User: The target is a BolA family transcriptional regulator from Pseudomonadota: MMEPDAIRALLQTGLNEADVEVVGDGRHFQARIVTPDFEGIPLLRRHRMVYDLLQTHIDGDVLHAISMRTLTPAQAAAEQD
The starting binder is an antibody Fv: VH: QVQLVQSGAEVKKPGSSVKVSCKASGGLLAIYTISWVRQAPGQGLEWMGWILSLFNLKNYAQKFQGRVIITADESSNTAYMELNSLKSEDTAVYYCAKPPNDDGDEIVYSFNGPLDIWGQGTMVTVSS VL: DIVLTQTPLSLPVSLGDQASISCRSSQSVPNYNGNYYLHWYLQKPGQSPKLLIYKASNRESGVPDRFSGSGSGTDFTLKISRVEAEDLGVYFCSQTSKSGRLTFGAGTKLELK

Backbone model:
Amino acid sequence: MMEPDAIRALLQTGLNEADVEVVGDGRHFQARIVTPDFEGIPLLRRHRMVYDLLQTHIDGDVLHAISMRTLTPAQAAAEQD
Amino acid sequence: QVQLVQSGAEVKKPGSSVKVSCKASGGLLAIYTISWVRQAPGQGLEWMGWILSLFNLKNYAQKFQGRVIITADESSNTAYMELNSLKSEDTAVYYCAKPPNDDGDEIVYSFNGPLDIWGQGTMVTVSS
Amino acid sequence: DIVLTQTPLSLPVSLGDQASISCRSSQSVPNYNGNYYLHWYLQKPGQSPKLLIYKASNRESGVPDRFSGSGSGTDFTLKISRVEAEDLGVYFCSQTSKSGRLTFGAGTKLELK
Repeated sequence: MMEPDAIRALLQTGLNEADVEVVGDGRHFQARIVTPDFEGIPLLRRHRMVYDLLQTHIDGDVLHAISMRTLTPAQAAAEQD
Repeated sequence: QVQLVQSGAEVKKPGSSVKVSCKASGGLLAIYTISWVRQAPGQGLEWMGWILSLFNLKNYAQKFQGRVIITADESSNTAYMELNSLKSEDTAVYYCAKPPNDDGDEIVYSFNGPLDIWGQGTMVTVSS
Repeated sequence: DIVLTQTPLSLPVSLGDQASISCRSSQSVPNYNGNYYLHWYLQKPGQSPKLLIYKASNRESGVPDRFSGSGSGTDFTLKISRVEAEDLGVYFCSQTSKSGRLTFGAGTKLELK
């Protein structure tokens, strides 16, 4: 069972200039990830990039469920009021 | 609405292999965790394994390790379960099934959730 | 792997009876904040299994409120407050381990006396 902070640290280490927020209830995690590494990358490919980073530090049997918001810096800026 | 439609019944000889297909409609198979569950006549449910092809992730029940191969073909939106070295004890209905995979507007990748959508089942009979 | 033991294996009833089915696990079922990953299915003759109860106590959409689930740790119960003909069939409990492996109980056949 991974903690949100452990997930956040793995993603921040594995992605360039990443702003990562993770919340979770111990079974379902929601991650918001902002990085220039997503530039030109389609949505499902971004999801695979994120999962691959988690898989390299875990046997893949720790996460029960996850949802992701994967944004470029430009996309994240567009979400601000 | 997601549906899982399986291939037709098969009759096999001992020692041979069977490959059952499970085609998804109403959604993209690559984001579904597809489980395979079998049921021998008059018996209970037995989980065999699952695949989530987007992440190249598979998990097999220990009983079937070395005999079962679960795959997916994203271009045909179809998952497959192949069982090798068939024995009469492998006579069963084989189901594919998936957990819920959305929460409002977001994709939820569930690896361990309940199975809410099931295929219609495929009868495989192993007899000499 | 976690072993699920269902009792009874056969439960003869009359319509209108209250029914109670037990599922006991060999280890504590995976849990977070009291949400146990223990689920219940009904399989009617000639049909695929249908999800009834998820996470021990939550009714799946369309499941009548006469079905209720409860339990924690290793002991779980499915109750039917007034059995109807459409409730007859085989009930299975299941769990998913932290490693993503599923197991099922042997089933409880709910049938008329």
Where do they meet?

Expert: The site spans helical residues L44, H47, R48 and Y51, a strand carrying I66 and S67, and loops around D25 and H64. Target residues go unprefixed; H: and L: mark the antibody's heavy and light chains, each numbered sequentially. CDR-H1 and CDR-H2 cover the helical face, CDR-H3 pairs backbones with H64 and I66, and the light chain meets the loops. All structures and binding effects here are computed predictions, not measurements. Each mutant is compared with the template, the best design so far.

User: If the L:K98E mutant were made, would it lose grip on the target?

Expert: No, its predicted grip tightens, and it becomes the template. The CDR-L3 lysine only grazes D61, V62 and H64. Glutamate forms a salt bridge with R27 and hydrogen-bonds and packs against H64, although L:S99 leaves D61. Negative charge probably suits a position so near an arginine.

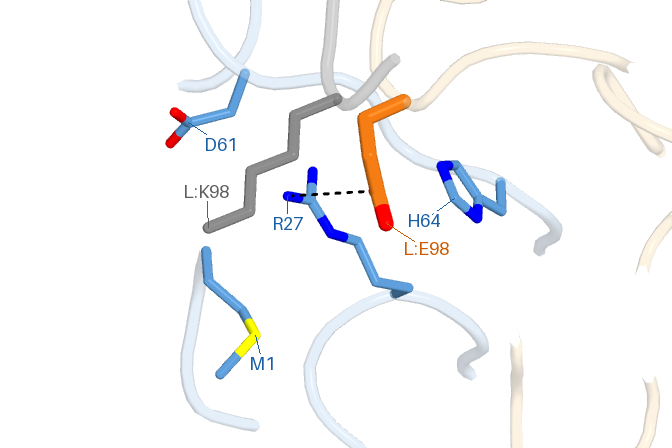
L:K98E beside R27, D61 and H64, with the old side chain gray, the new one orange and target residues blue. In every panel, a dashed line is a polar contact in that particular model; the discussion ignores those that don't recur across predictions.

User: Does H:I31L hurt binding?

Expert: Yes, it hurts predicted binding. Both isomers touch L44 from CDR-H1. Elsewhere, H:N112 gains a hydrogen bond to H28, but H:F55 loses R48, so the altered branching may disturb neighboring packing.

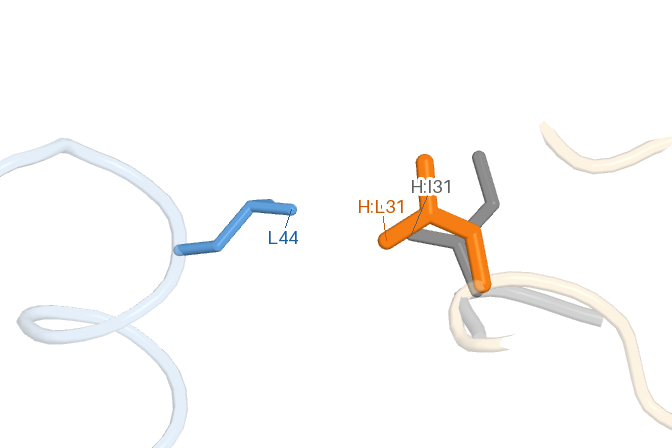
H:I31L beside L44.

User: Verdict on H:N112D?

Expert: Beneficial in the prediction, and it carries forward. The CDR-H3 asparagine only brushes H28 and H64 in the template. Aspartate hydrogen-bonds to both, packs against H64 and forms a salt bridge with R27, suggesting that this patch welcomes another acid.

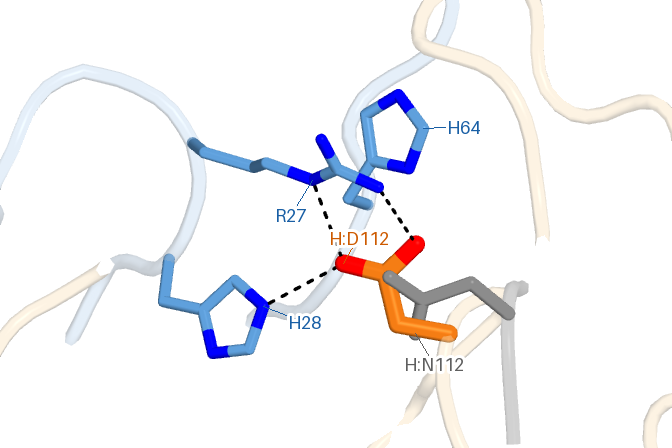
H:N112D with R27, H28 and H64.

User: Tag the L:E98F mutant: better, worse or tie.

Expert: Worse, as modelled. In this template, the glutamate's only steady contact is a backbone hydrogen bond to H64. Phenylalanine keeps it and leans on R27, but R27 loses its bonds to H:D112 and L:T96. A neutral ring seems a poorer match for this polar patch.

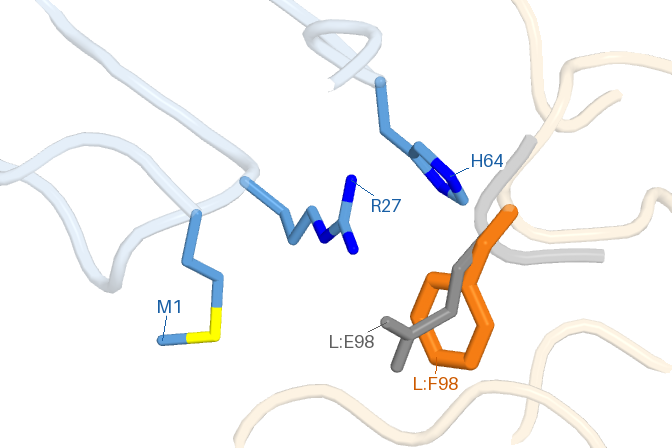
L:E98F with M1, R27 and H64.

User: Is H:N56D with H:L57K deleterious to binding?

Expert: No, the pair is predicted to be advantageous, and both enter the template. In CDR-H2, H:N56 has no stable contact, whereas aspartate forms a salt bridge with R48. Lysine preserves the leucine's packing against Y51 and adds a hydrogen bond to the G60 backbone. These gains apparently outweigh R27's lost bonds to H:D112 and L:T96, though neither mutation can be credited alone.

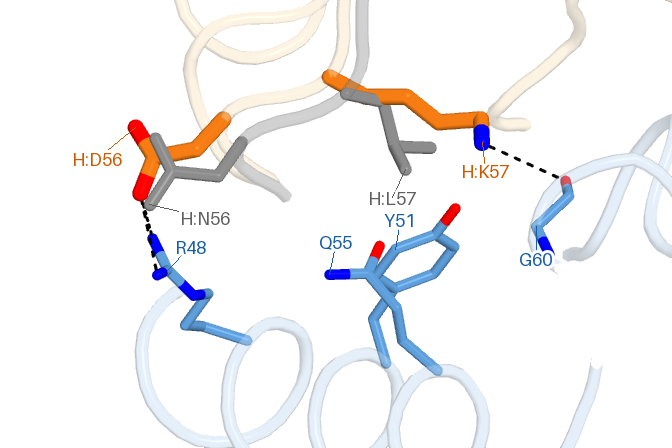
H:N56D and H:L57K with R48, Y51, Q55 and G60.

User: Would a mutant carrying H:F111Q and H:D112W lose grip?

Expert: Yes, its predicted grip loosens greatly. Glutamine keeps the backbone pairing with H64 but lacks the phenylalanine's packing there. Tryptophan still touches H64 but gives up the aspartate's hydrogen bonds to H28 and H64. L:Y32 also loses M1 and H28. Either mutation could be responsible.

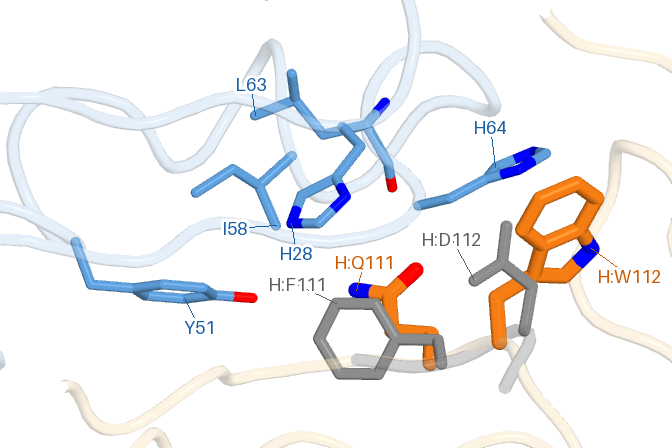
H:F111Q and H:D112W with H28, Y51, L63 and H64.

User: Does H:F55I hurt binding?

Expert: Yes, predicted binding suffers badly. The CDR-H2 phenylalanine spans H47, R48 and Y51, while isoleucine reaches only Y51. The binder shifts, finding some new contacts but losing the H:D56 salt bridge, the H:Y109 hydrogen bond to H47 and H:I31's contact with L44. The broad ring probably helps seat the antibody.

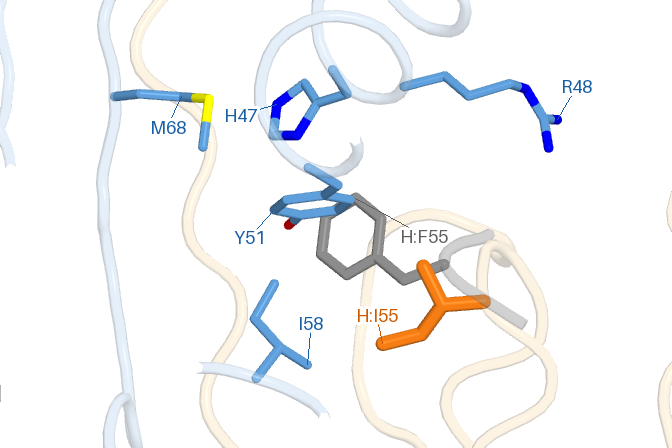
H:F55I with H47, R48 and Y51.

User: Verdict on L:E98D?

Expert: Neutral in the prediction, so glutamate stays. In the current template it forms a salt bridge with R27 and a backbone hydrogen bond to H64, and aspartate does both too. Charge seems to matter more than length here.

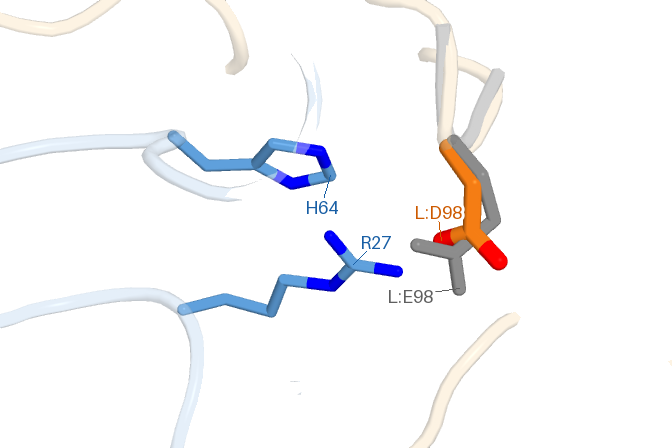
L:E98D with R27 and H64.

User: Better, worse or tie for H:F55M?

Expert: Far worse, as computed. Methionine retains R48 and Y51 but misses H47, and L:E98 loses its salt bridge to R27. A flexible hydrophobic chain apparently cannot stand in for the flat ring.

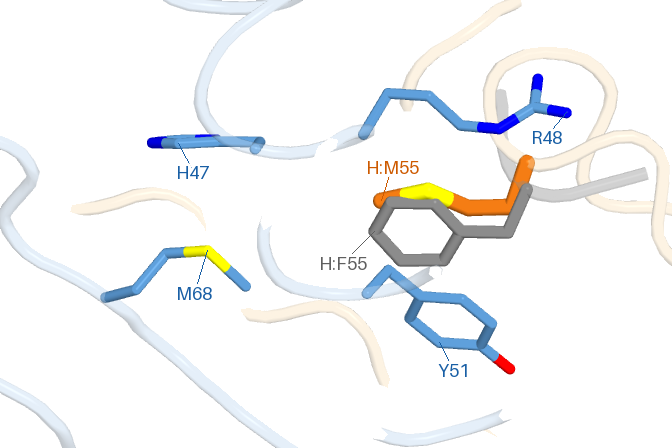
H:F55M with H47, R48, Y51 and M68.

User: Is H:I31F deleterious?

Expert: Yes, it is predicted to be strongly deleterious. Phenylalanine adds L43 to the existing L44 contact, and CDR-H3 gains contacts with R69. Yet H:F55 loses R48, just as with H:I31L. That shared loss may contribute, but the contacts do not explain the much larger penalty.

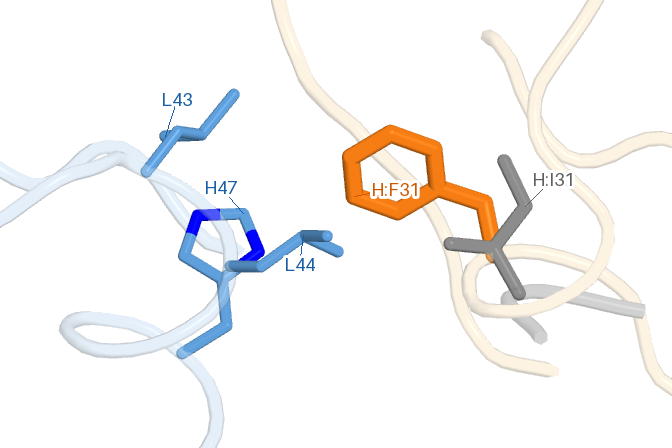
H:I31F with L43, L44 and H47.

User: Would the L:G100L mutant lose grip?

Expert: No, its grip is expected to tighten, and it becomes the template. The CDR-L3 glycine makes no lasting contact, while leucine rests against H64, plausibly filling unused space. H:I107 also picks up H47.

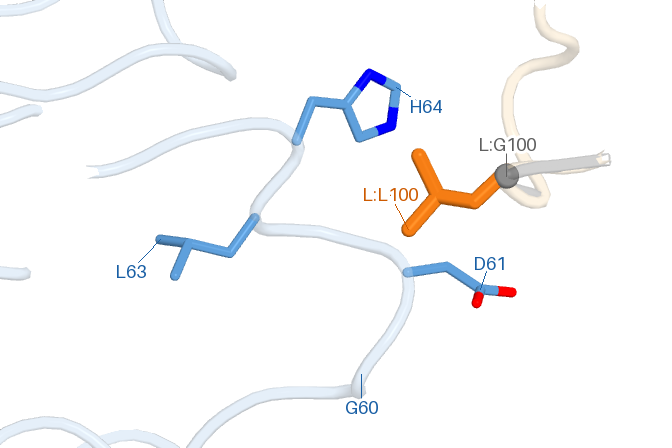
L:G100L with D61, L63 and H64.

User: Does H:E106S with H:Y109F hurt binding?

Expert: Yes, the pair weakens predicted binding. In CDR-H3, the glutamate hydrogen-bonds to Q30 and S67 and forms a salt bridge with R69; serine merely touches S67. Phenylalanine keeps the tyrosine's packing and backbone pairing and adds M68, but has no hydroxyl to bond with H47. New contacts from neighboring residues seem not to repay these polar losses, though the two mutations' effects cannot be separated.

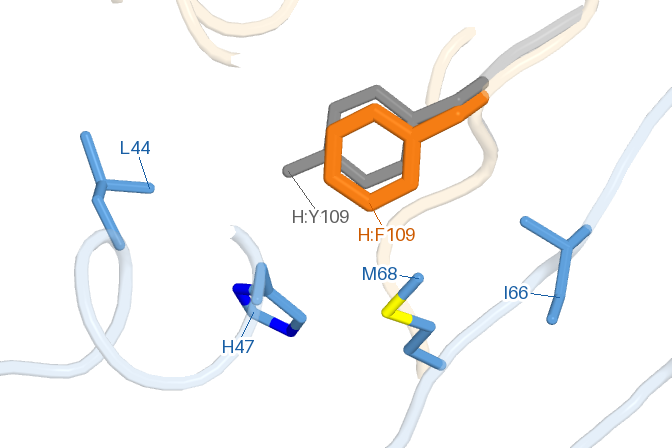
H:Y109F with H47, I66 and M68.

User: Verdict on H:F55Y with L:Y37V?

Expert: Highly detrimental, by prediction. The new tyrosine contacts Y51 and I58, abandoning the phenylalanine's hold on H47 and R48. In CDR-L1, valine loses the hydrogen bond and packing that L:Y37 offers H28. Two separate patches are disturbed, so the blame is uncertain.

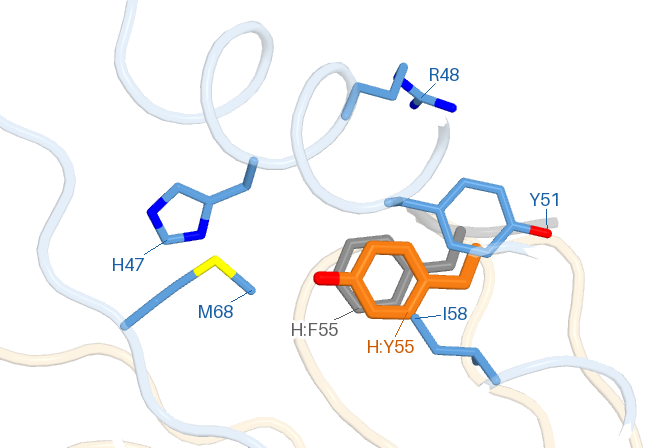
H:F55Y with H47, R48, Y51 and I58.

User: Tag L:Y32D with L:L100F: better, worse or tie.

Expert: Far worse, as modelled. The CDR-L1 tyrosine lies across M1, D25, R27 and H28. Aspartate keeps only H28 and brings negative charge near D25, which probably repels it. Phenylalanine keeps the leucine's H64 contact and adds D61, while H:K57 loses Y51 and G60. Either mutation may contribute.

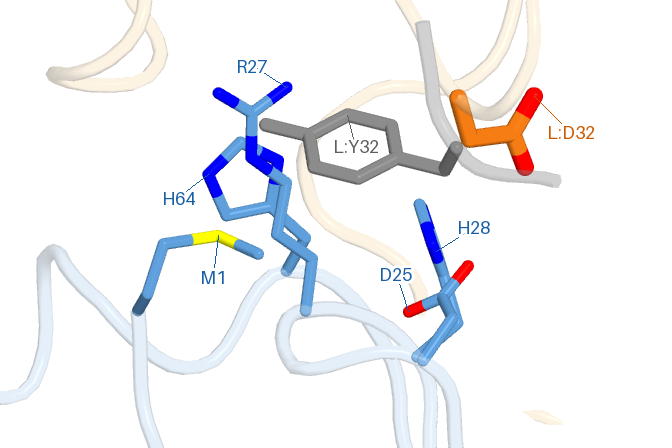
L:Y32D with M1, D25, R27 and H28.

User: Is H:P100M deleterious?

Expert: No, it is predicted to be neutral, and proline stays. Neither residue steadily touches the target from this CDR-H3 position. Elsewhere, H:D103 gains a hydrogen bond to Q30, perhaps offsetting H:I107's lost H47 contact and L:Y37's lost hydrogen bond to H28.

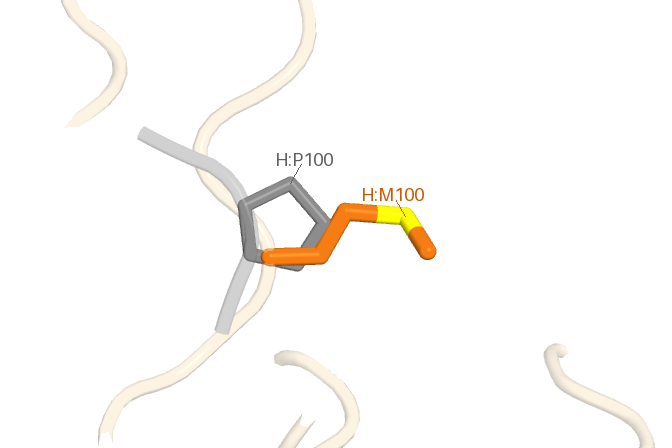
H:P100M, with no target residue near enough to draw.

User: Which design comes out best overall?

Expert: The one combining L:K98E, H:N112D, H:N56D, H:L57K and L:G100L: VH: QVQLVQSGAEVKKPGSSVKVSCKASGGLLAIYTISWVRQAPGQGLEWMGWILSLFDKKNYAQKFQGRVIITADESSNTAYMELNSLKSEDTAVYYCAKPPNDDGDEIVYSFDGPLDIWGQGTMVTVSS VL: DIVLTQTPLSLPVSLGDQASISCRSSQSVPNYNGNYYLHWYLQKPGQSPKLLIYKASNRESGVPDRFSGSGSGTDFTLKISRVEAEDLGVYFCSQTSESLRLTFGAGTKLELK
Its predicted binding is far better than the starting design's, and its interface is modelled with confidence.

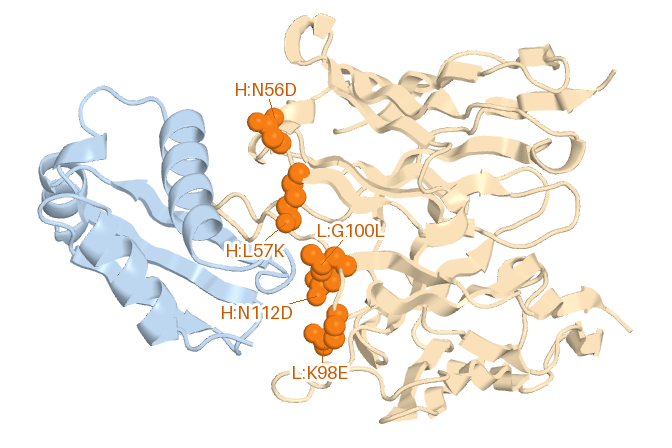
The whole final complex, with the target pale blue, the binder pale orange and the mutated side chains as orange spheres.

User: What does this target want from a binder?

Expert: The predictions favor aromatic packing flanked by acids that face the target's arginines. On the helical face, that means H:F55 across H47, R48 and Y51, with H:I31 against L44. The H:D56 and H:K57 pair adds a salt bridge to R48 and a hydrogen bond to G60.

Along the strand and adjoining loop, they favor keeping H:Y109 and H:F111, which combine ring packing with backbone pairing, and H:E106 near R69. Around R27, H28 and H64, they favor either acid at L:98, the small acidic H:D112, hydrophobic L:L100, and the rings of L:Y32 and L:Y37.

They disfavor aliphatic replacements for H:F55, leucine or phenylalanine at H:31, and phenylalanine at L:98. With less certainty, since the evidence comes from paired mutations, they also argue against placing an acid beside D25 or stripping CDR-H3 of its side-chain hydrogen bonds.